# Mutating a nanobody against a putative 8.9 kDa tick protein

Target, the putative 8.9 kDa protein of Ixodes scapularis (possibly a single domain of it): MGTTGAAFLASTLCIALLCNASSAKTTSLPTQVVDGACVHSGIRITDGETRHSTQPCEAWTCMAADNKLVIEVCPQKLGGKGCKLAAGAVEPFPGCCPTMMCAGV

Starting nanobody (VHH): QVQLQESGGGLVQAGGSLRLSCAASGRTSSIRIMGWFRQAPGKEREFVAAIYLRDGSTKYVDSVKGRFTISRDNSKNTVYLEMNSLKPEDTAVYYCGAGVLLFAAGDDPEDYNYWGQGTQVTVSS

Predicted starting complex, target first:
Amino acid sequence: MGTTGAAFLASTLCIALLCNASSAKTTSLPTQVVDGACVHSGIRITDGETRHSTQPCEAWTCMAADNKLVIEVCPQKLGGKGCKLAAGAVEPFPGCCPTMMCAGV
Amino acid sequence: QVQLQESGGGLVQAGGSLRLSCAASGRTSSIRIMGWFRQAPGKEREFVAAIYLRDGSTKYVDSVKGRFTISRDNSKNTVYLEMNSLKPEDTAVYYCGAGVLLFAAGDDPEDYNYWGQGTQVTVSS
Repeated sequence: MGTTGAAFLASTLCIALLCNASSAKTTSLPTQVVDGACVHSGIRITDGETRHSTQPCEAWTCMAADNKLVIEVCPQKLGGKGCKLAAGAVEPFPGCCPTMMCAGV
Repeated sequence: QVQLQESGGGLVQAGGSLRLSCAASGRTSSIRIMGWFRQAPGKEREFVAAIYLRDGSTKYVDSVKGRFTISRDNSKNTVYLEMNSLKPEDTAVYYCGAGVLLFAAGDDPEDYNYWGQGTQVTVSS
């Protein structure tokens, strides 16, 4: 149940999503496969290929045999000592990902 | 689709060496990382080594540093695990994994999208 125990978590639990250490994040979505290609947001992606998007800043990999699209998003990085996040460039993933700007680099 | 085929396992005396191979075939153009994991009976699958295919950088679990070397053959989509100074503790089924994530941490099995069937390594004392 999506809100089970979440009554305590109704204070909107981004606990696991936003406060964790930076790591690659993926989502696998069921997708329709037509003639060996995944169709995502009106875009055809050939089986086994990766398409890089700017908006949203993501990579999409078609796993047609599994009727699945693997979506990779930018790592969520937490600032460390002397570091802060800067917005990424306007370009396809991964260039659009936020970058870490650290003192003494 | 991607298929992974491991080879090179077997029985070896402690202190000996083995070389494992993992050949990737099929639609391999999106593979970004390949790695080795191992699983002893009654234990969870544990990370051993990974290689990032773009730049050749490597990562190892501490218990194998200095003894194991992961490498690759770019033209054949094959990775190798050279295992030296083997110990009975290294006895396990070794699995090859391949992942499509550019930013994979590499040491988490969930970062890998394809798996081989495994090859048994047995190190006798």

The site spans several target strands and nearby loops. Binder CDR1 hydrogen-bonds to target Asp47 through Thr50, while CDR3 reaches target Thr61, Met63, Val70 and Glu72 and a nonpolar patch of Pro75, Phe93 and Pro94. Numbering is sequential along each chain and follows no antibody scheme.

All structures and binding effects here are computed predictions, not experimental measurements. Each design mutates the incumbent, the best binder so far, and is compared with it.

## 1. R27N/V100E

Engineered into the starting nanobody, R27N/V100E is predicted to loosen binding greatly. Binder Arg27 normally lies against target Asp47 and hydrogen-bonds to its backbone, while Val100 rests on target Thr61 and Val70. The mutant has no reliable pose. Shortening the arginine or placing a charge against largely nonpolar surface could each be responsible.

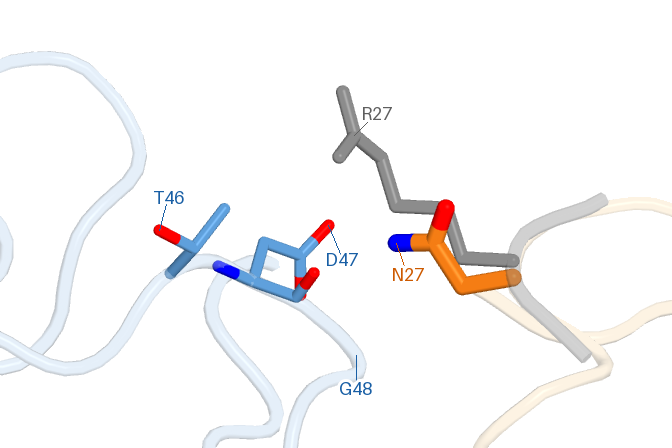
R27N near target Thr46, Asp47 and Gly48, overlaid on the earlier pose, with the old side chain gray, the new one orange and target residues blue. Each close-up shows one of several predicted models, with close polar atoms joined by dashes; only those that persist from model to model count as bonds in the text.

## 2. R32N/L102F

R32N/L102F is expected to improve binding and becomes the incumbent. In CDR1, Asn32 gives up the arginine's faint contact with target Thr50 and His52. In CDR3, Phe102 keeps the leucine's backbone hydrogen bond to target Glu72 and its contacts with Phe93 and Pro94, and binder Phe103 now reaches target Cys97. An aromatic ring plausibly suits this patch, but the two mutations' contributions cannot be separated.

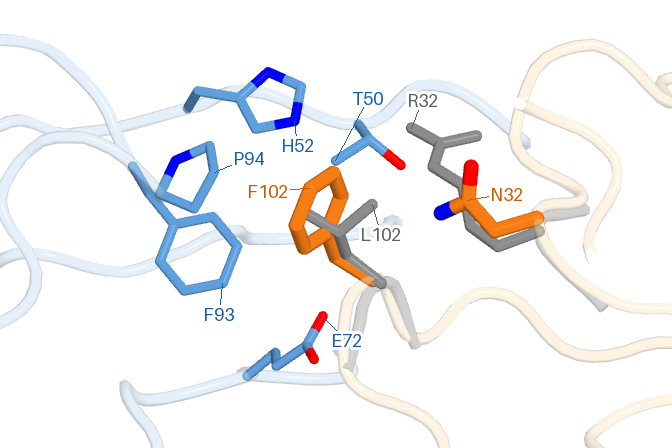
L102F and R32N with target Thr50, His52, Glu72, Phe93 and Pro94.

## 3. L101H/F103M

As far as predicted binding goes, L101H/F103M is highly detrimental. Binder Leu101 sits against target Thr26 and Glu72, and Phe103 against Pro75, Phe93, Pro94 and Cys97. With a polar ring at 101 and a flexible chain at 103, the nanobody cannot be placed with confidence. Either change may unseat the loop.

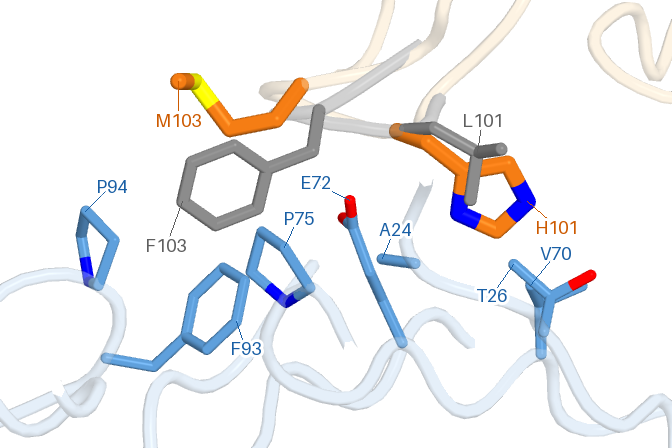
F103M and L101H overlaid on the earlier pose, near target Thr26, Glu72, Pro75 and Phe93.

## 4. N32R/F103Y

The computed outcome for N32R/F103Y, relative to the incumbent, is a loss. Binder Arg32 again grazes target Thr50 and His52. Tyr103 adds a backbone hydrogen bond to target Lys25 but loses Cys97. Binder Arg27 gains a salt bridge with target Asp47, and Phe102 meets target His52, to no net benefit. The hydroxyl may suit the nonpolar patch poorly, or the restored arginine may carry the cost.

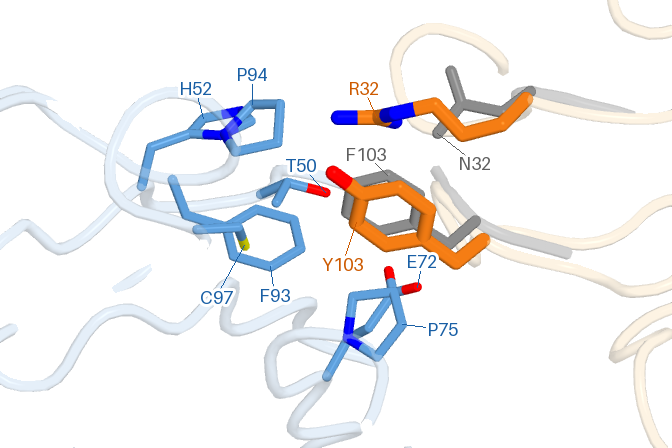
F103Y and N32R with target Thr50, His52, Phe93, Pro94 and Cys97.

## 5. L101F/F103L

Introduced into the incumbent, L101F/F103L sharply loosens modelled binding, and no dependable pose emerges. The swap preserves composition but moves the ring from target Pro75, Phe93 and Pro94 to the position beside Thr26 and Glu72. This suggests that shape at each position matters more than the loop's overall hydrophobicity.

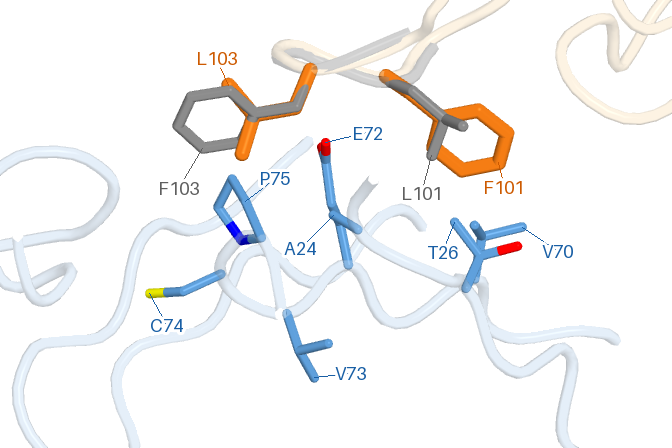
F103L and L101F overlaid on the earlier pose, near target Ala24, Thr26, Glu72 and Pro75.

## 6. F103W/Y114W

F103W/Y114W is expected to weaken binding. Binder Trp103 retains the backbone hydrogen bond to target Glu72 and covers Pro75, Phe93 and Pro94, but loses Cys97. Trp114 lies on target Met63, as the tyrosine does. The larger indole may fit less well at 103, although neither mutation is tested alone.

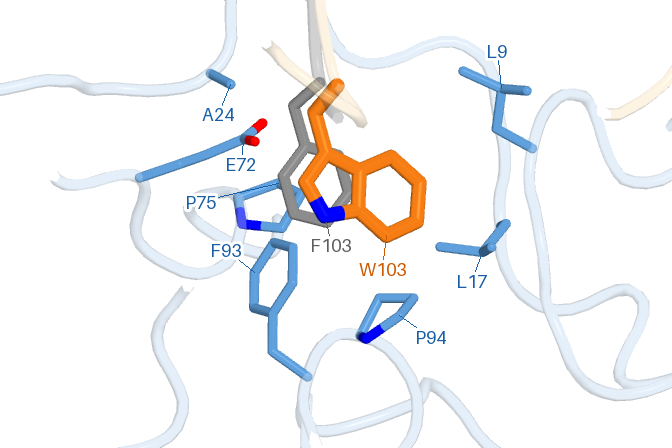
F103W with target Glu72, Pro75, Phe93 and Pro94, the old binder overlaid on the new pose.

## 7. S30G/F103W

For predicted binding, S30G/F103W is strongly detrimental, leaving the pose uncertain. Glycine removes the side chain of binder Ser30, which hydrogen-bonds to the backbone of target Gly48, and makes CDR1 more flexible. Because Trp103 still docks in design 6, the serine's loss probably adds to the damage.

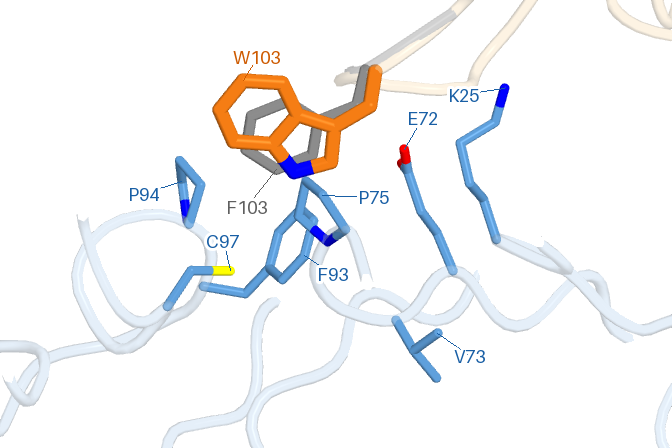
F103W with target Glu72, Pro75, Phe93, Pro94 and Cys97.

## 8. Y114I

Against the incumbent, the predicted outcome for Y114I is a wash, and Tyr114 stays. The binder's tyrosine rests on target Met63, whereas isoleucine only brushes it. This CDR3 contact therefore appears to contribute little.

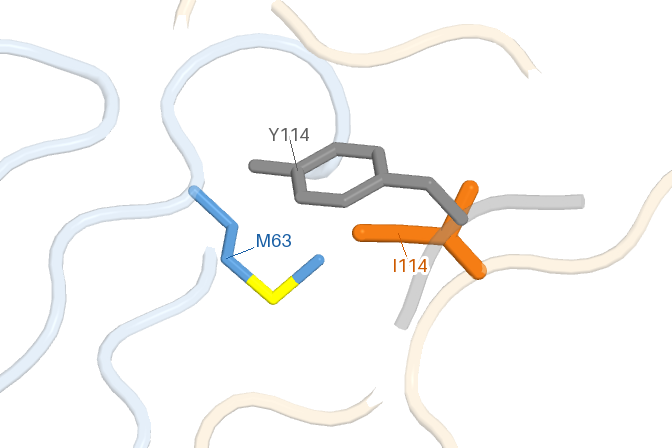
Y114I beside target Met63.

## 9. Y52R/A105T

Built into the incumbent, Y52R/A105T tightens predicted binding, and both mutations are carried forward. Neither binder position, 52 in CDR2 or 105 in CDR3, touches the target consistently before or after. The contacts do not explain the gain.

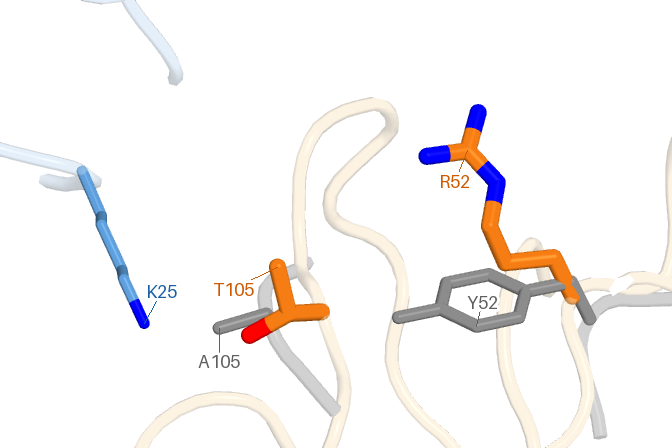
A105T and Y52R, shown with target Lys25.

## 10. R27S/V100T

R27S/V100T is expected to weaken binding substantially. Binder Ser27 still touches target Gly48 but loses the arginine's hold on Asp47, including the hydrogen bond. Thr100 keeps target Thr61 but loses Met63 and Val70. Serine is probably too short, and threonine, though shaped like valine, brings a hydroxyl to nonpolar neighbors. Either or both could account for the drop.

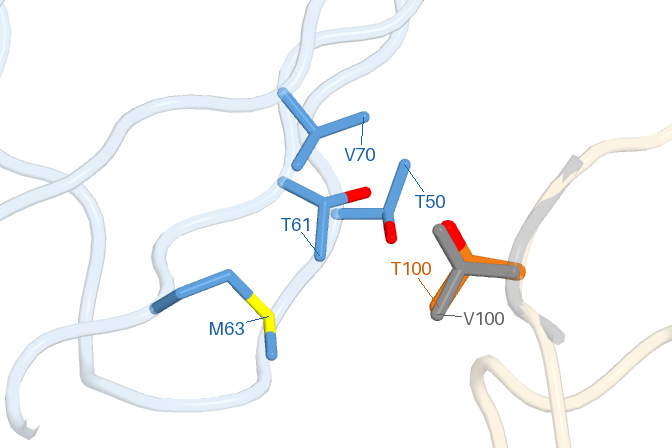
V100T with target Thr50, Thr61, Met63 and Val70.

## 11. F103N

In terms of modelled binding, F103N is severely detrimental, and the complex has no trustworthy pose. A small polar amide is unlikely to replace the binder's phenyl ring against target Pro75, Phe93, Pro94 and Cys97. As a single mutation, it marks Phe103 as a likely anchor.

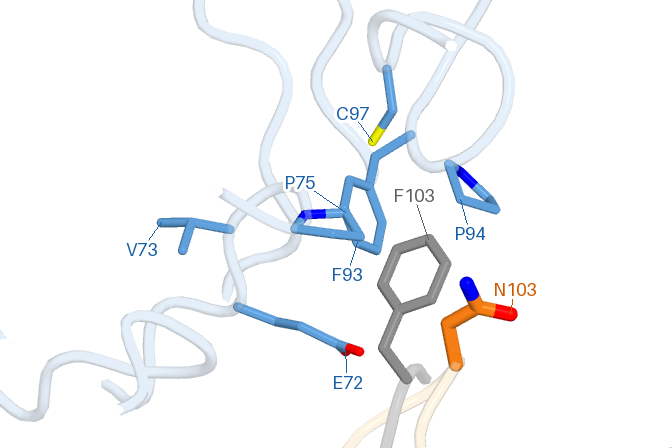
F103N with target Pro75, Phe93, Pro94 and Cys97.

## 12. V100P

The predicted result for V100P, compared with the incumbent, is a loss. Binder Pro100 touches target Thr61 but gives up the valine's contacts with Met63 and Val70, just as threonine does. Proline is nonpolar, so valine's branched shape or its greater backbone freedom seems to matter too.

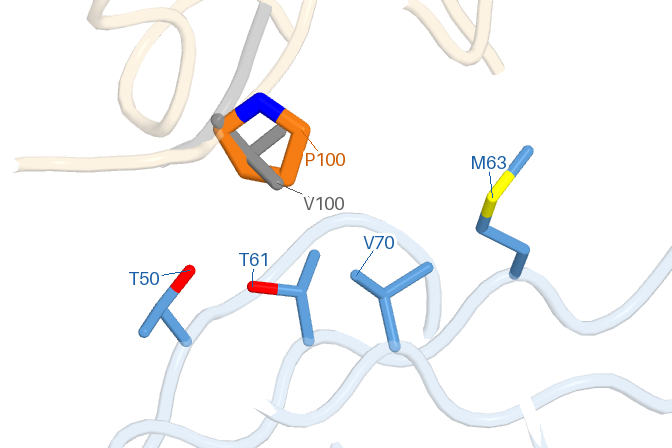
V100P with target Thr50, Thr61, Met63 and Val70.

## 13. L101A

Engineered into the incumbent, L101A tightens computed binding and is retained. Where the binder's leucine presses against target Thr26 and Glu72, alanine makes only light contact with these and Ala24. Binder Val100 loses target Met63, but Phe103 gains Ala24. Removing bulk may let the loop settle with Phe103 better seated.

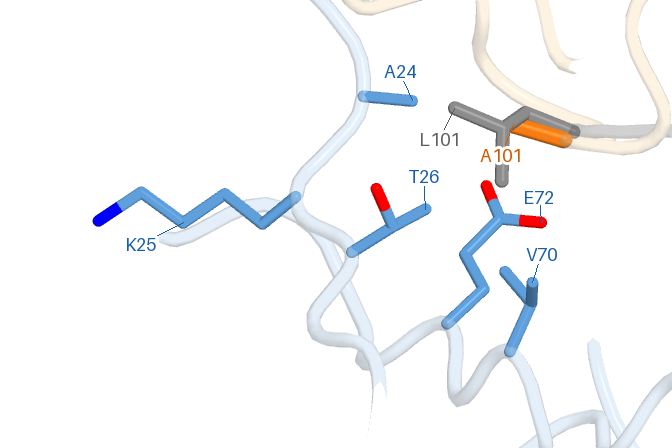
L101A with target Ala24, Lys25, Thr26, Val70 and Glu72.

## 14. R27Y

R27Y is expected to weaken binding drastically, and no convincing pose remains. The binder loses the long, positively charged side chain that lies along acidic target Asp47 and the hydrogen bond to its backbone. A rigid, neutral ring apparently cannot substitute, which suggests that Arg27 is a second anchor.

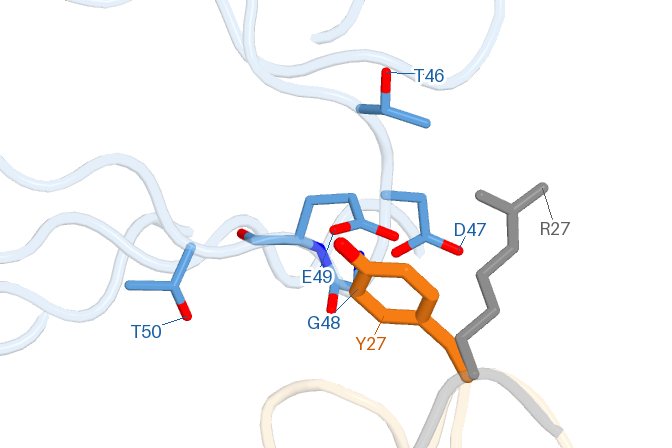
R27Y overlaid on the earlier pose, near target Asp47, Gly48 and Glu49.

## 15. F102Y

Where predicted binding is concerned, F102Y is neutral, and the incumbent keeps Phe102. The binder's tyrosine preserves the backbone hydrogen bond to target Glu72 and the contacts with Phe93 and Pro94. The shared ring seems to do the work, with the hydroxyl merely tolerated.

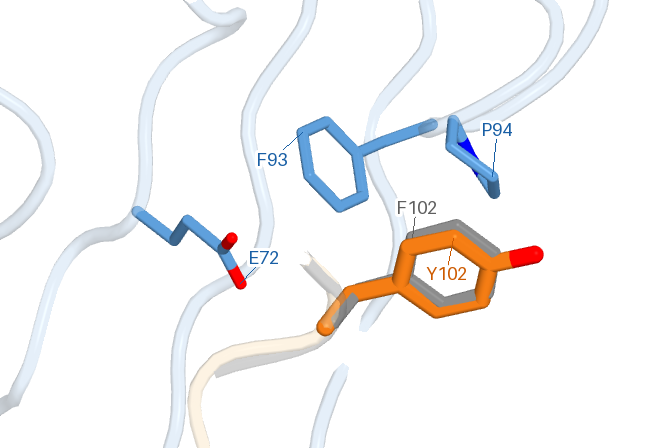
F102Y with target Glu72, Phe93 and Pro94.

## 16. A101H

The modelled outcome for A101H, with the incumbent as reference, is a heavy loss. Binder His101 restores fuller contact with target Thr26 and Glu72, and Asp111 gains a salt bridge with target Lys25, but Phe103 loses Ala24. That Ala24 contact is also missing with leucine, so bulk at 101 may displace the loop, and histidine's rigid, polar ring may add a further penalty.

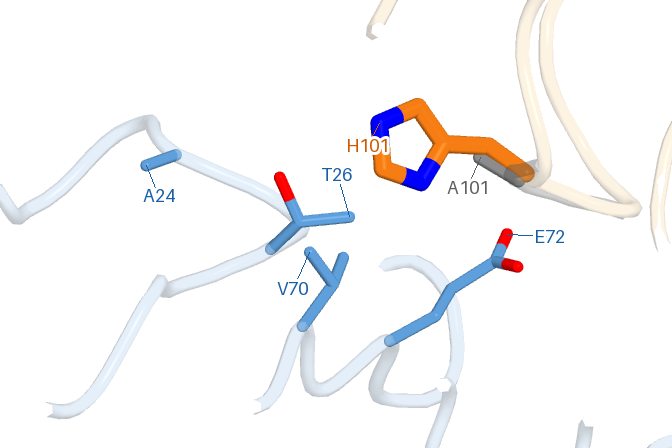
A101H with target Ala24, Thr26, Val70 and Glu72.

## 17. A101Y/F103R

Placed in the incumbent, A101Y/F103R is predicted to loosen binding markedly, with no well-defined pose. Binder Tyr101 brings a large ring to target Thr26 and Glu72, and Arg103 puts a charge where phenylalanine meets nonpolar target residues. Both run against the preferences suggested by the single mutations.

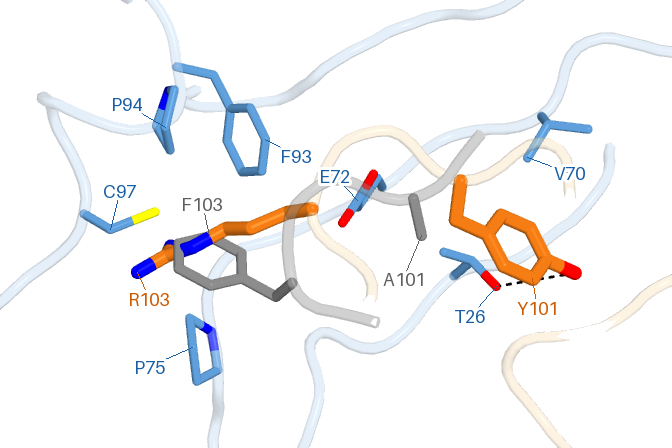
F103R and A101Y with target Thr26, Glu72, Pro75, Phe93 and Pro94.

## 18. F102T

F102T is expected to weaken binding. Binder Thr102 keeps the backbone hydrogen bond to target Glu72, adds another hydrogen bond to it and still touches Phe93, but loses Pro94. The new polar interaction apparently fails to make up for the lost nonpolar coverage.

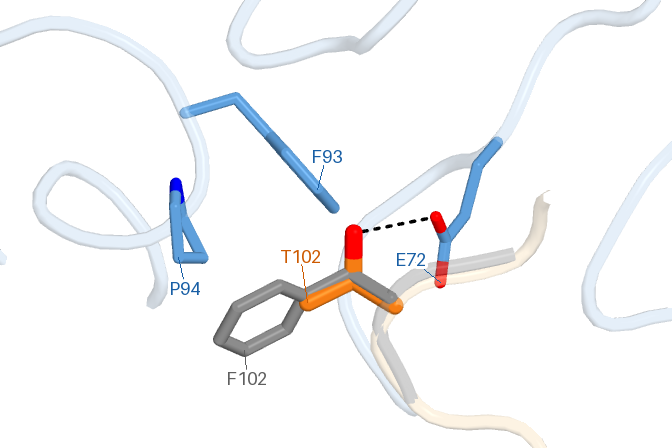
F102T with target Glu72, Phe93 and Pro94.

## 19. R27Y/F103V

As far as computed binding goes, R27Y/F103V is very detrimental, and the nanobody finds no credible pose. Valine is probably too small to span the target patch that binder Phe103 covers. However, R27Y alone already causes a comparable predicted loss, so this design says little about valine.

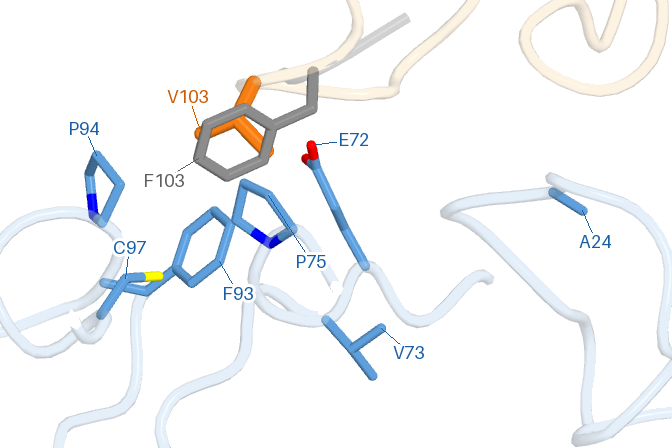
F103V with target Ala24, Pro75, Phe93, Pro94 and Cys97.

## What the target wants from a binder

The best design overall is design 13, which carries R32N/Y52R/L101A/L102F/A105T: QVQLQESGGGLVQAGGSLRLSCAASGRTSSINIMGWFRQAPGKEREFVAAIRLRDGSTKYVDSVKGRFTISRDNSKNTVYLEMNSLKPEDTAVYYCGAGVAFFATGDDPEDYNYWGQGTQVTVSS

It is predicted to bind far better than the starting nanobody, and its modelled interface is of moderate confidence.

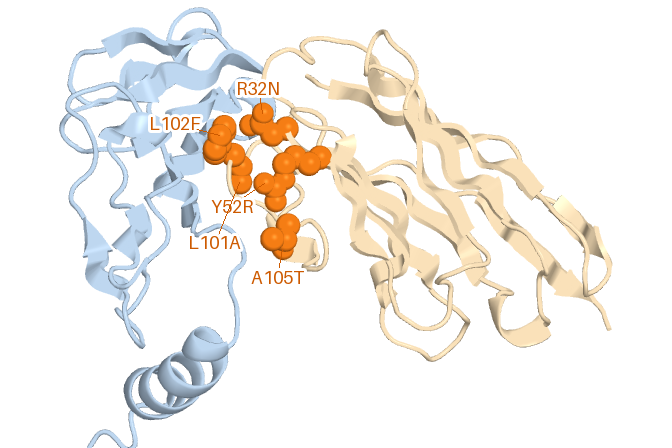
The final complex, with the target pale blue, the binder pale orange and side chains that differ from the start as orange spheres.

The predictions favor an interface centered on binder positions 102 and 103, whose backbone hydrogen-bonds to target Glu72 while their rings cover Phe93 and Pro94. Position 102 accepts phenylalanine or tyrosine. Position 103 favors phenylalanine, which also reaches target Ala24, Pro75 and Cys97; every design replacing it fares worse, though only asparagine is tested alone. Position 101 does best with a small side chain, and position 100 with valine against target Thr61 and Val70.

In CDR1, the predictions favor Arg27 against target Asp47 and, less certainly, Ser30 bonded to the Gly48 backbone. Binder Asp111 hydrogen-bonds to target Ser23, and Asn113 and Tyr114 rest on Met63, with 114 also tolerating isoleucine. Asn32, Arg52 and Thr105 each arrive in a paired gain and make no lasting target contact, so their individual value is unknown.

The predictions disfavor rings at binder position 101, small polar residues at 102 or 103, proline at 100 and replacement of Arg27. Extra hydrogen bonds and salt bridges do not rescue designs that give up nonpolar contact around the two CDR3 rings.